The binder covers a mostly helical surface of its target, phosphomannomutase from Bacillota (the sequence shown may be a single domain). Two helical stretches and a short piece of loop form a hydrophobic patch with charged residues around it. The binder is a nanobody of 113 residues. Every structure and outcome here is a computed prediction, and none has been checked by experiment.

Target sequence: MQYRDTGRNSKCTPESWNKARKELIDAIVCMGYPEEFGEMIARNLRSEKMMRRMTAYLFSAKPRTAEEIADEMLALMSDRERWIAKKESEQANARYNEFLNGRSEEESK

Starting nanobody: QVQLQESGGGLVQPGGSLRLSCAASGTSVRSNWMGWYRQAPGKERELVASILRRGITLYAESVEGRFTISRDNVKNTLYLQMNSLKPEDTAMYYCRDFDTKSWGQGTQVTVSS

Co-folded model of the target and the binder:
Amino acid sequence: MQYRDTGRNSKCTPESWNKARKELIDAIVCMGYPEEFGEMIARNLRSEKMMRRMTAYLFSAKPRTAEEIADEMLALMSDRERWIAKKESEQANARYNEFLNGRSEEESK
Amino acid sequence: QVQLQESGGGLVQPGGSLRLSCAASGTSVRSNWMGWYRQAPGKERELVASILRRGITLYAESVEGRFTISRDNVKNTLYLQMNSLKPEDTAMYYCRDFDTKSWGQGTQVTVSS
Repeated sequence: MQYRDTGRNSKCTPESWNKARKELIDAIVCMGYPEEFGEMIARNLRSEKMMRRMTAYLFSAKPRTAEEIADEMLALMSDRERWIAKKESEQANARYNEFLNGRSEEESK
Repeated sequence: QVQLQESGGGLVQPGGSLRLSCAASGTSVRSNWMGWYRQAPGKERELVASILRRGITLYAESVEGRFTISRDNVKNTLYLQMNSLKPEDTAMYYCRDFDTKSWGQGTQVTVSS
């Protein structure tokens, strides 16, 4: 294992997204599910933040079925979608206010 | 006793379509976690599509946007609609019931010009 270097012996400086993805998939596999199921869950969650929340859920709730895992994935996706919609609305308002004030600069997210 | 019987495989040209069926008995596709696996020669069996009890669908990256998993609760049958088929989709396709841990016998899909 020491010679399987995922960039820099990974404990020190992994890409945080890749680390979050790997930890989630590893947790799902440790629970006895196929790696492909873990990969599908991670893909649907997409963001590092949501994958970290899912991993925390797996360790704390210790779900007993794939359905419980997928139910949490859906709950997290709904929160993500609501958050994205809110940010898009805030960005649209900022853009409109800049237009009214003669500015074209955007707010970064 | 749980029985899963796949059908609908065959030879098709690249870009073509097929619909696979998995007729179930002794179990319910409506209420179970179901999936489609495939196994190409020399490769491990891989999960390509899954439908969970509440109807959530999940897909492997290699088939996203081209394959659609669905079910007909009246016929107790699971489907895999495969569009825009590619030579790399050539495999034996298996129906899986995750709740009963049952497999079908498989149906061959061959995509060749």

Numbering runs sequentially along each chain, not by an antibody scheme. At the start, the nanobody's W33 (CDR1), L47 (framework), I56 and L58 (both CDR2) lie against the patch. Its R53 and R54 (CDR2) pair with the target's E67 and D71, and its framework E61 with the target's R43. Each step mutates the best design so far and is compared with it.

Step 1 is L58I, and the predicted call is worse. The binder's L58 rests on the target's F37, M40 and M73, whereas the isoleucine variant cannot be placed reliably. Isoleucine is just as hydrophobic but branches nearer the backbone, so shape probably matters here.

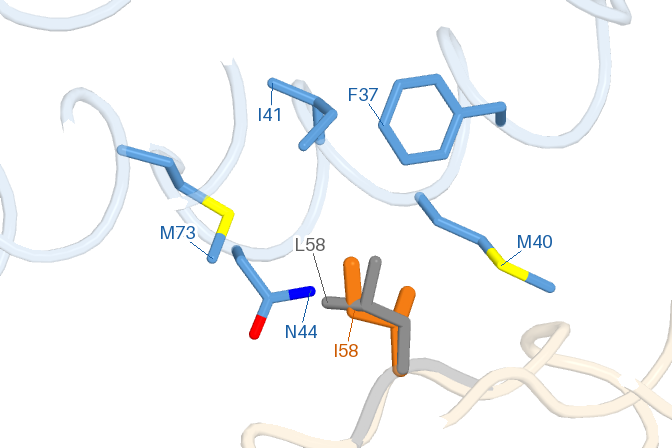
L58I overlaid on the earlier pose near target F37, M40 and M73, with the old side chain gray, the new one orange and target residues blue. In every panel, a dashed line is a polar contact in that particular model; a bond that most other predictions lack is treated as absent in the text.

Step 2 combines L52A, L58F and Y59V in CDR2, and the modelled interaction loses a great deal of strength. L52 only grazes the target's E67 and A70, and Y59 its M40 and R43. Both shrink while a rigid ring replaces the well-packed L58. No dependable pose results, and the mutations cannot be judged separately.

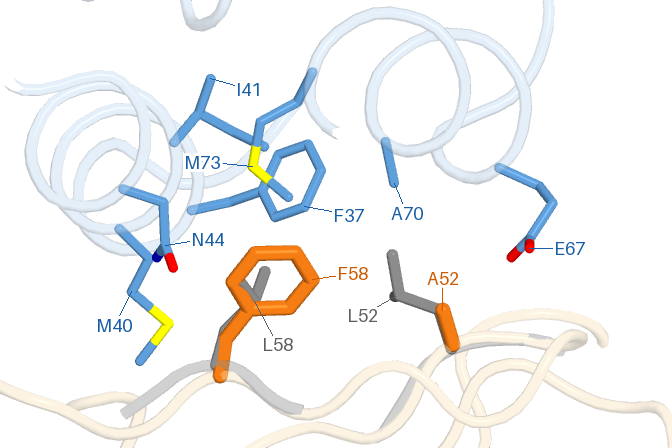
L58F and L52A overlaid on the earlier pose, with target F37, M40, E67, A70 and M73.

In step 3, L52P, I56T and Y59T together are expected to leave the binder holding the target much less tightly. I56 normally lies on the target's A70 and L74. Threonine puts a hydroxyl on that nonpolar spot, proline constrains the CDR2 backbone, and position 59 loses its ring. Any of these could explain why the complex becomes uncertain.

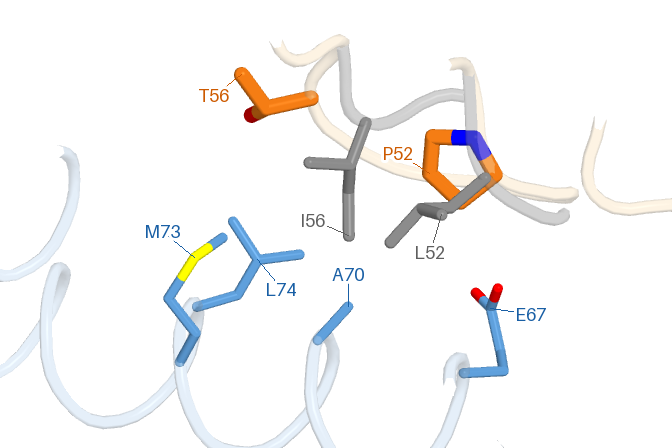
I56T and L52P overlaid on the earlier pose, with target E67, A70, M73 and L74.

Step 4 tries L58Y, and the bottom line is far poorer predicted binding. Leucine's packing on the target's F37, M40 and M73 gives way to a pose that cannot be trusted. Tyrosine may be too bulky for the space, and its hydroxyl would need a polar partner.

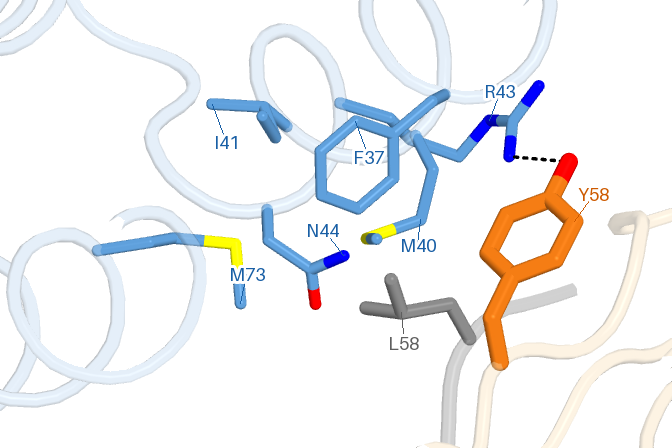
L58Y with target F37, M40, I41, R43, N44 and M73.

With L52R in step 5, the computed affinity falls sharply. The binder's L52 makes only light contact with the target's E67 and A70, and an arginine might seem a natural partner for the glutamate. Yet no convincing complex emerges. Perhaps a long, charged side chain does not fit here, or leucine helps to shape CDR2.

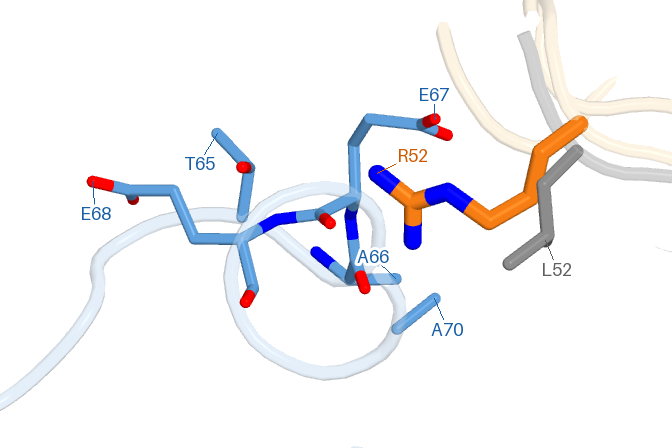
L52R overlaid on the earlier pose, with target A66, E67 and A70.

Step 6 is R53E, and the predicted call is essentially no difference. The binder's R53 packs against the target's E67, forms a salt bridge with it and makes a backbone hydrogen bond to it. Glutamate keeps the packing and the hydrogen bond but brings like charges together. Since this reversal costs so little, the salt bridge probably contributes little. The starting design remains the best so far.

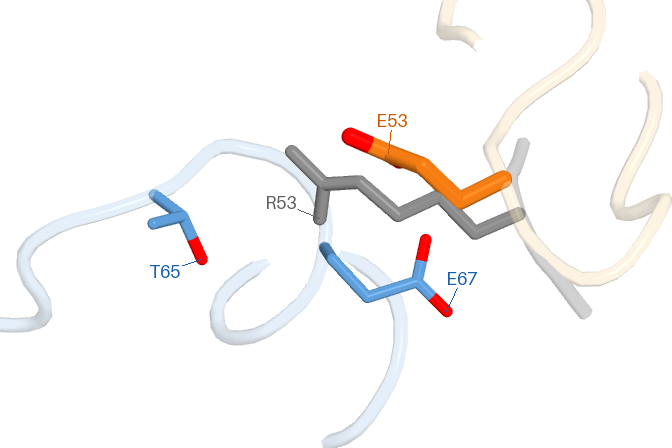
R53E with target T65 and E67.

Step 7 makes the R53Y variant, whose modelled interaction loses strength. Arginine's contacts with the target's E67 are replaced by no well-defined arrangement. Losing the positive charge is an unlikely cause, given the glutamate result, so the broad, stiff ring may be the difficulty.

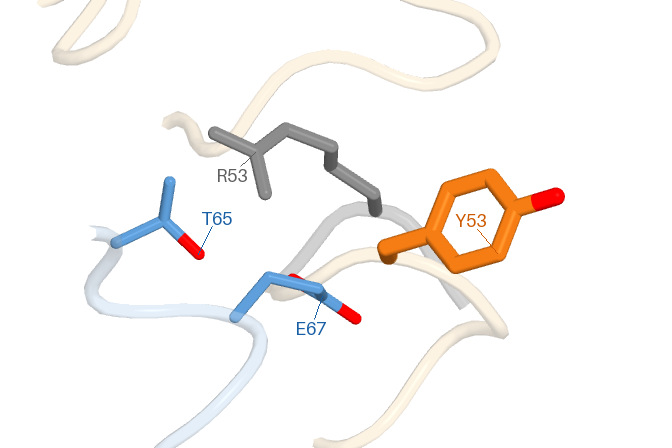
R53Y overlaid on the earlier pose, with target T65 and E67.

In step 8, L52F, I56L and L58D are predicted to leave the binder much more loosely bound. Position 52 grows, position 56 changes its branching over the target's A70 and L74, and position 58 brings a charge to the target's F37, M40 and M73. Burying aspartate there would be costly, but with several mutations and an unresolved pose, that is only one candidate explanation.

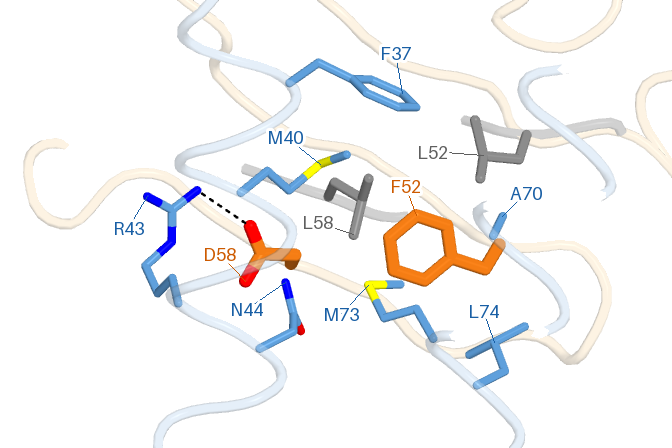
L58D and L52F with target F37, M40, A70, M73 and L74.

The bottom line on step 9, L58N, is much poorer computed binding. Asparagine is close to leucine in outline, but its amide needs hydrogen bonds that the target's F37, M40 and M73 are poorly suited to offer. The variant finds no reliable placement. Together with the isoleucine and tyrosine results, this suggests that the site selects for both hydrophobicity and shape.

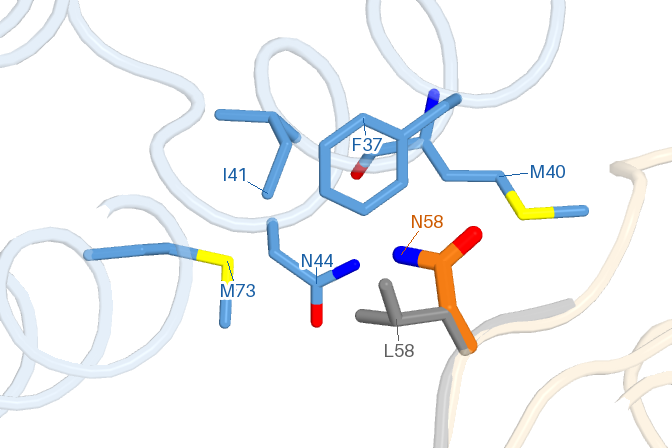
L58N overlaid on the earlier pose, with target F37, M40 and M73.

With W33M in step 10, the predicted affinity drops. The binder's CDR1 tryptophan spans the target's Y33, F37 and A66, and with methionine the binding geometry is in doubt. A thin, flexible side chain probably cannot replace the broad face that an indole presents to those aromatic neighbours.

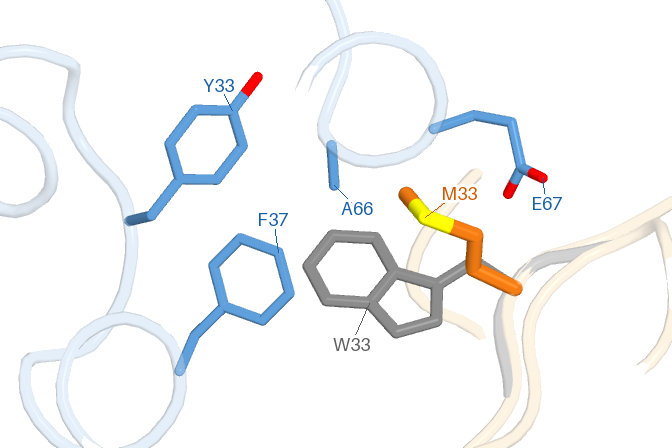
W33M overlaid on the earlier pose, with target Y33, F37 and A66.

Step 11 is I56G, and the predicted call is far worse. Glycine removes the side chain that covers the target's A70 and L74, and no credible pose remains. The cause may be the lost nonpolar cover, a floppier CDR2, or both.

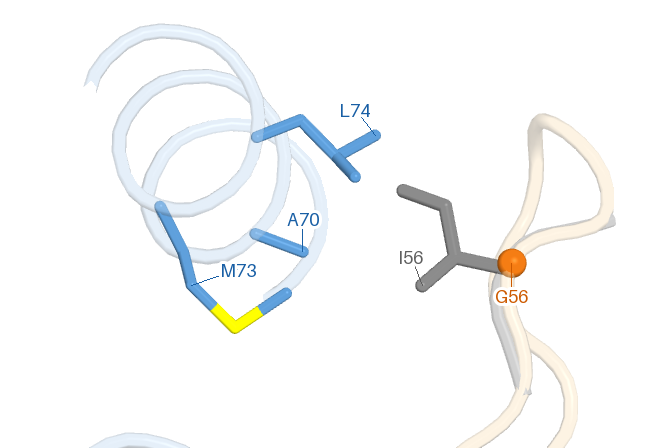
I56G overlaid on the earlier pose, with target A70, M73 and L74.

In step 12, the R54W variant has a weaker modelled interaction than the best design so far. The binder's R54 makes a backbone hydrogen bond to the target's E67 and a salt bridge with its D71. Tryptophan cannot form that bridge, and its variant has no clear binding mode. This acidic edge seems to prefer a flexible, positive side chain.

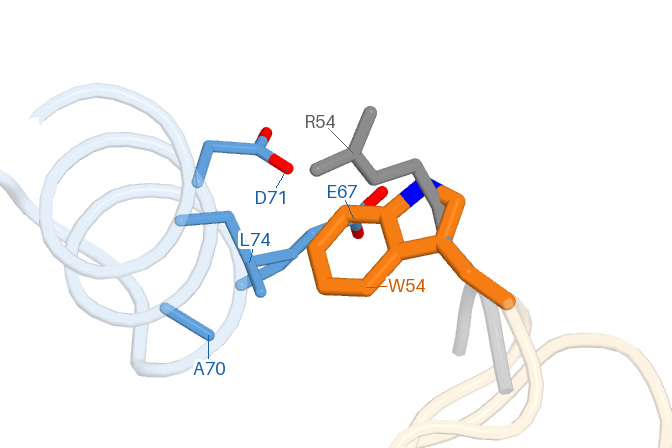
R54W with target E67, A70, D71 and L74.

In step 13, R53A is expected to leave the binder holding the target more tightly. Alanine gives up the packing and the salt bridge with the target's E67 but retains the backbone hydrogen bond. That bond appears to be the useful part of position 53, and a small side chain may let the loop settle more easily. R53A is carried forward.

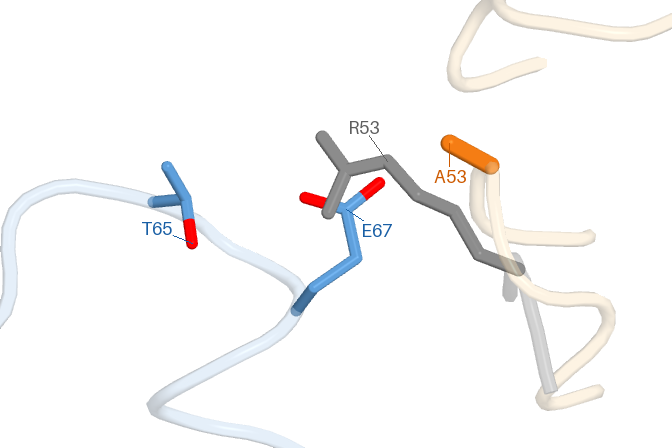
R53A with target T65 and E67.

Step 14 adds I56V, and the bottom line is improved predicted binding. Isoleucine packs on the target's A70 and L74, while valine, a carbon shorter, only brushes A70, M73 and L74. The contacts alone do not explain the gain. Valine may ease crowding while keeping the branched, nonpolar side chain that glycine lacks. The best design so far now carries R53A and I56V.

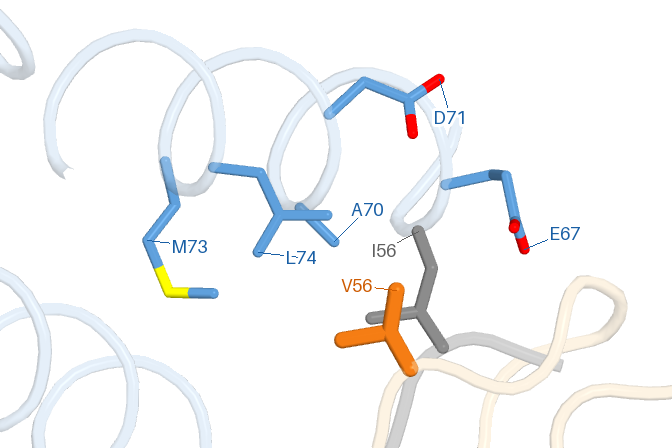
I56V with target E67, A70, M73 and L74.

With A53R in step 15, which restores arginine alongside V56, the computed affinity falls steeply. The backbone hydrogen bond to the target's E67 survives, but the original salt bridge does not return, and the binder shifts. Its W33, Y37 and L58 gain packing on the target's P34, E36 and A70, respectively. Meanwhile its R54 loses the salt bridges it now has with the target's E67 and D71, and L58 leaves the target's M73. Those losses seem to outweigh the gains, and alanine stays.

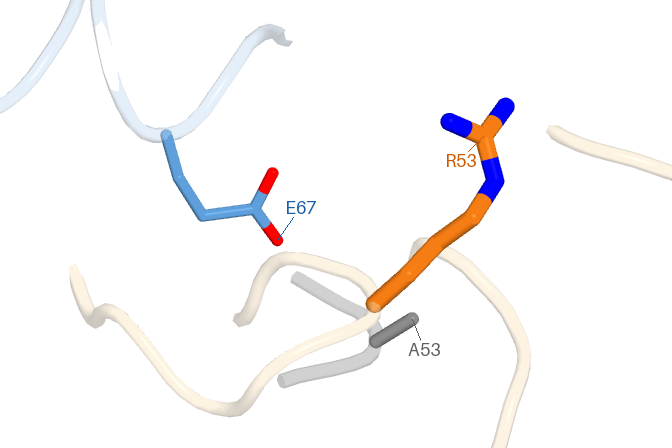
A53R with target E67, the old binder laid onto the new pose.

Step 16 combines S50T, R54K and F98L, and the predicted call is far better. In CDR2, T50 just touches the target's M40, as serine does, and in CDR3, L98 skims the target's P34, as phenylalanine does. K54 keeps the backbone hydrogen bond and packing with the target's E67 and the salt bridge with D71, but drops the bridge to E67. The binder's L47 also gains packing on the target's P34. A subtly better seating is plausible, though no single mutation can be credited, and all three are carried forward.

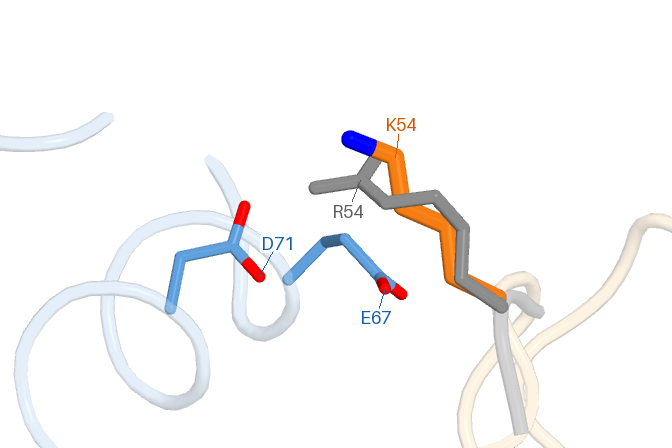
R54K with target E67 and D71.

In step 17, the variant with T50Y, L52A and Y59V loses much of the modelled strength of the best design so far. By now the binder's L52 packs on the target's A66 and E67, and Y59 makes a backbone hydrogen bond to the target's R43. Alanine would forfeit packing, tyrosine at 50 could crowd the target's M40, and valine might disturb the backbone at 59. The pose is too uncertain to tell these apart.

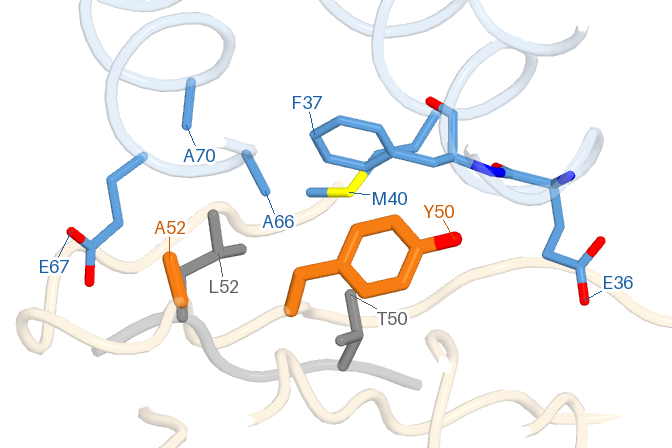
L52A and T50Y with target F37, M40, A66 and E67.

In step 18, W33I is predicted to leave the binder attached far less tightly. Isoleucine still meets the target's F37 and A66 but no longer reaches its Y33. The binder moves, and its L47, L58 and E61 lose their packing on the target's E36, F37 and R43, respectively. With the methionine result, this suggests that the large ring helps to position the whole interface.

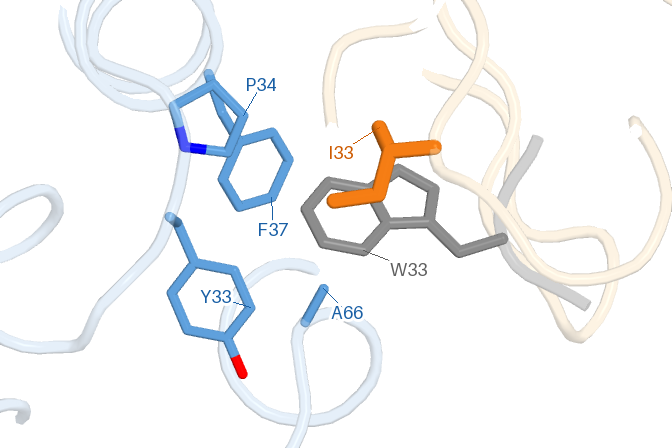
W33I with target Y33, P34, F37 and A66.

For step 19, with L52K, K54N and L58F, the bottom line is far poorer predicted binding. Lysine adds charge where L52 packs on the target's A66 and E67, asparagine removes the charge that pairs with the target's D71, and phenylalanine enlarges the side chain lying on the target's F37, M40 and M73. No trustworthy complex is found, and each mutation could contribute.

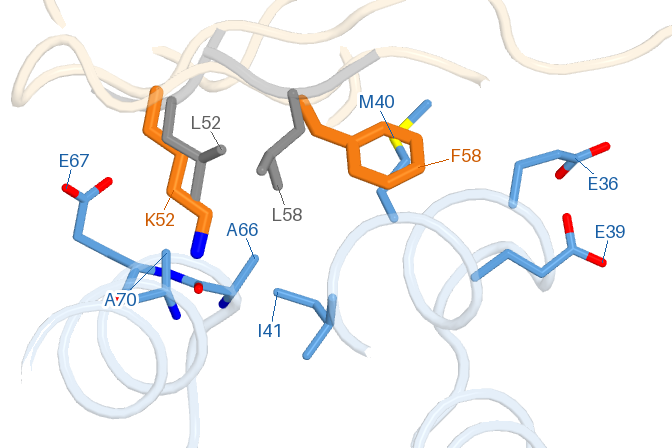
L58F and L52K overlaid on the earlier pose, with target M40, A66, E67 and A70.

The best design overall comes from step 16 and carries S50T, R53A, R54K, I56V and F98L. It is predicted to bind far better than the start, and its interface is modelled with confidence.

Final nanobody: QVQLQESGGGLVQPGGSLRLSCAASGTSVRSNWMGWYRQAPGKERELVATILAKGVTLYAESVEGRFTISRDNVKNTLYLQMNSLKPEDTAMYYCRDLDTKSWGQGTQVTVSS

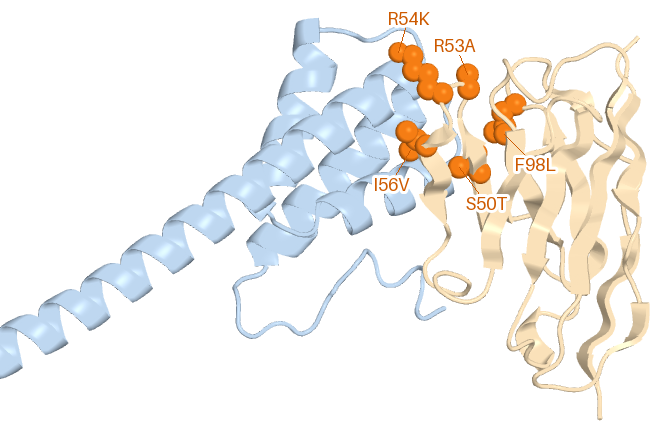
The whole final complex, with the target pale blue, the binder pale orange and the side chains that differ from the start as orange spheres.

The predictions favor a binder that covers this target's hydrophobic patch with closely fitting side chains. That means tryptophan at 33 against the target's Y33, F37 and A66, and leucine at 58 against its F37, M40 and M73. Leucine at 52 adds packing on the target's A66 and E67. The binder's L47, never mutated here, covers the target's P34, E36 and M40. At 56, valine is preferred to isoleucine, but glycine goes too far.

At the acidic edge, the predictions favor a small residue at 53 whose backbone bonds to the target's E67, and a positive one at 54 that reaches its D71. On the other side, the target's R43 is held by the binder's Y59 backbone, packing from E61 and a salt bridge from E64, though none of these is tested alone. The changes to avoid are smaller aliphatic side chains at 33, polar, aromatic or differently branched ones at 58, large rings at 53 or 54, and arginine at 52 or 53, however inviting the target's nearby glutamate looks.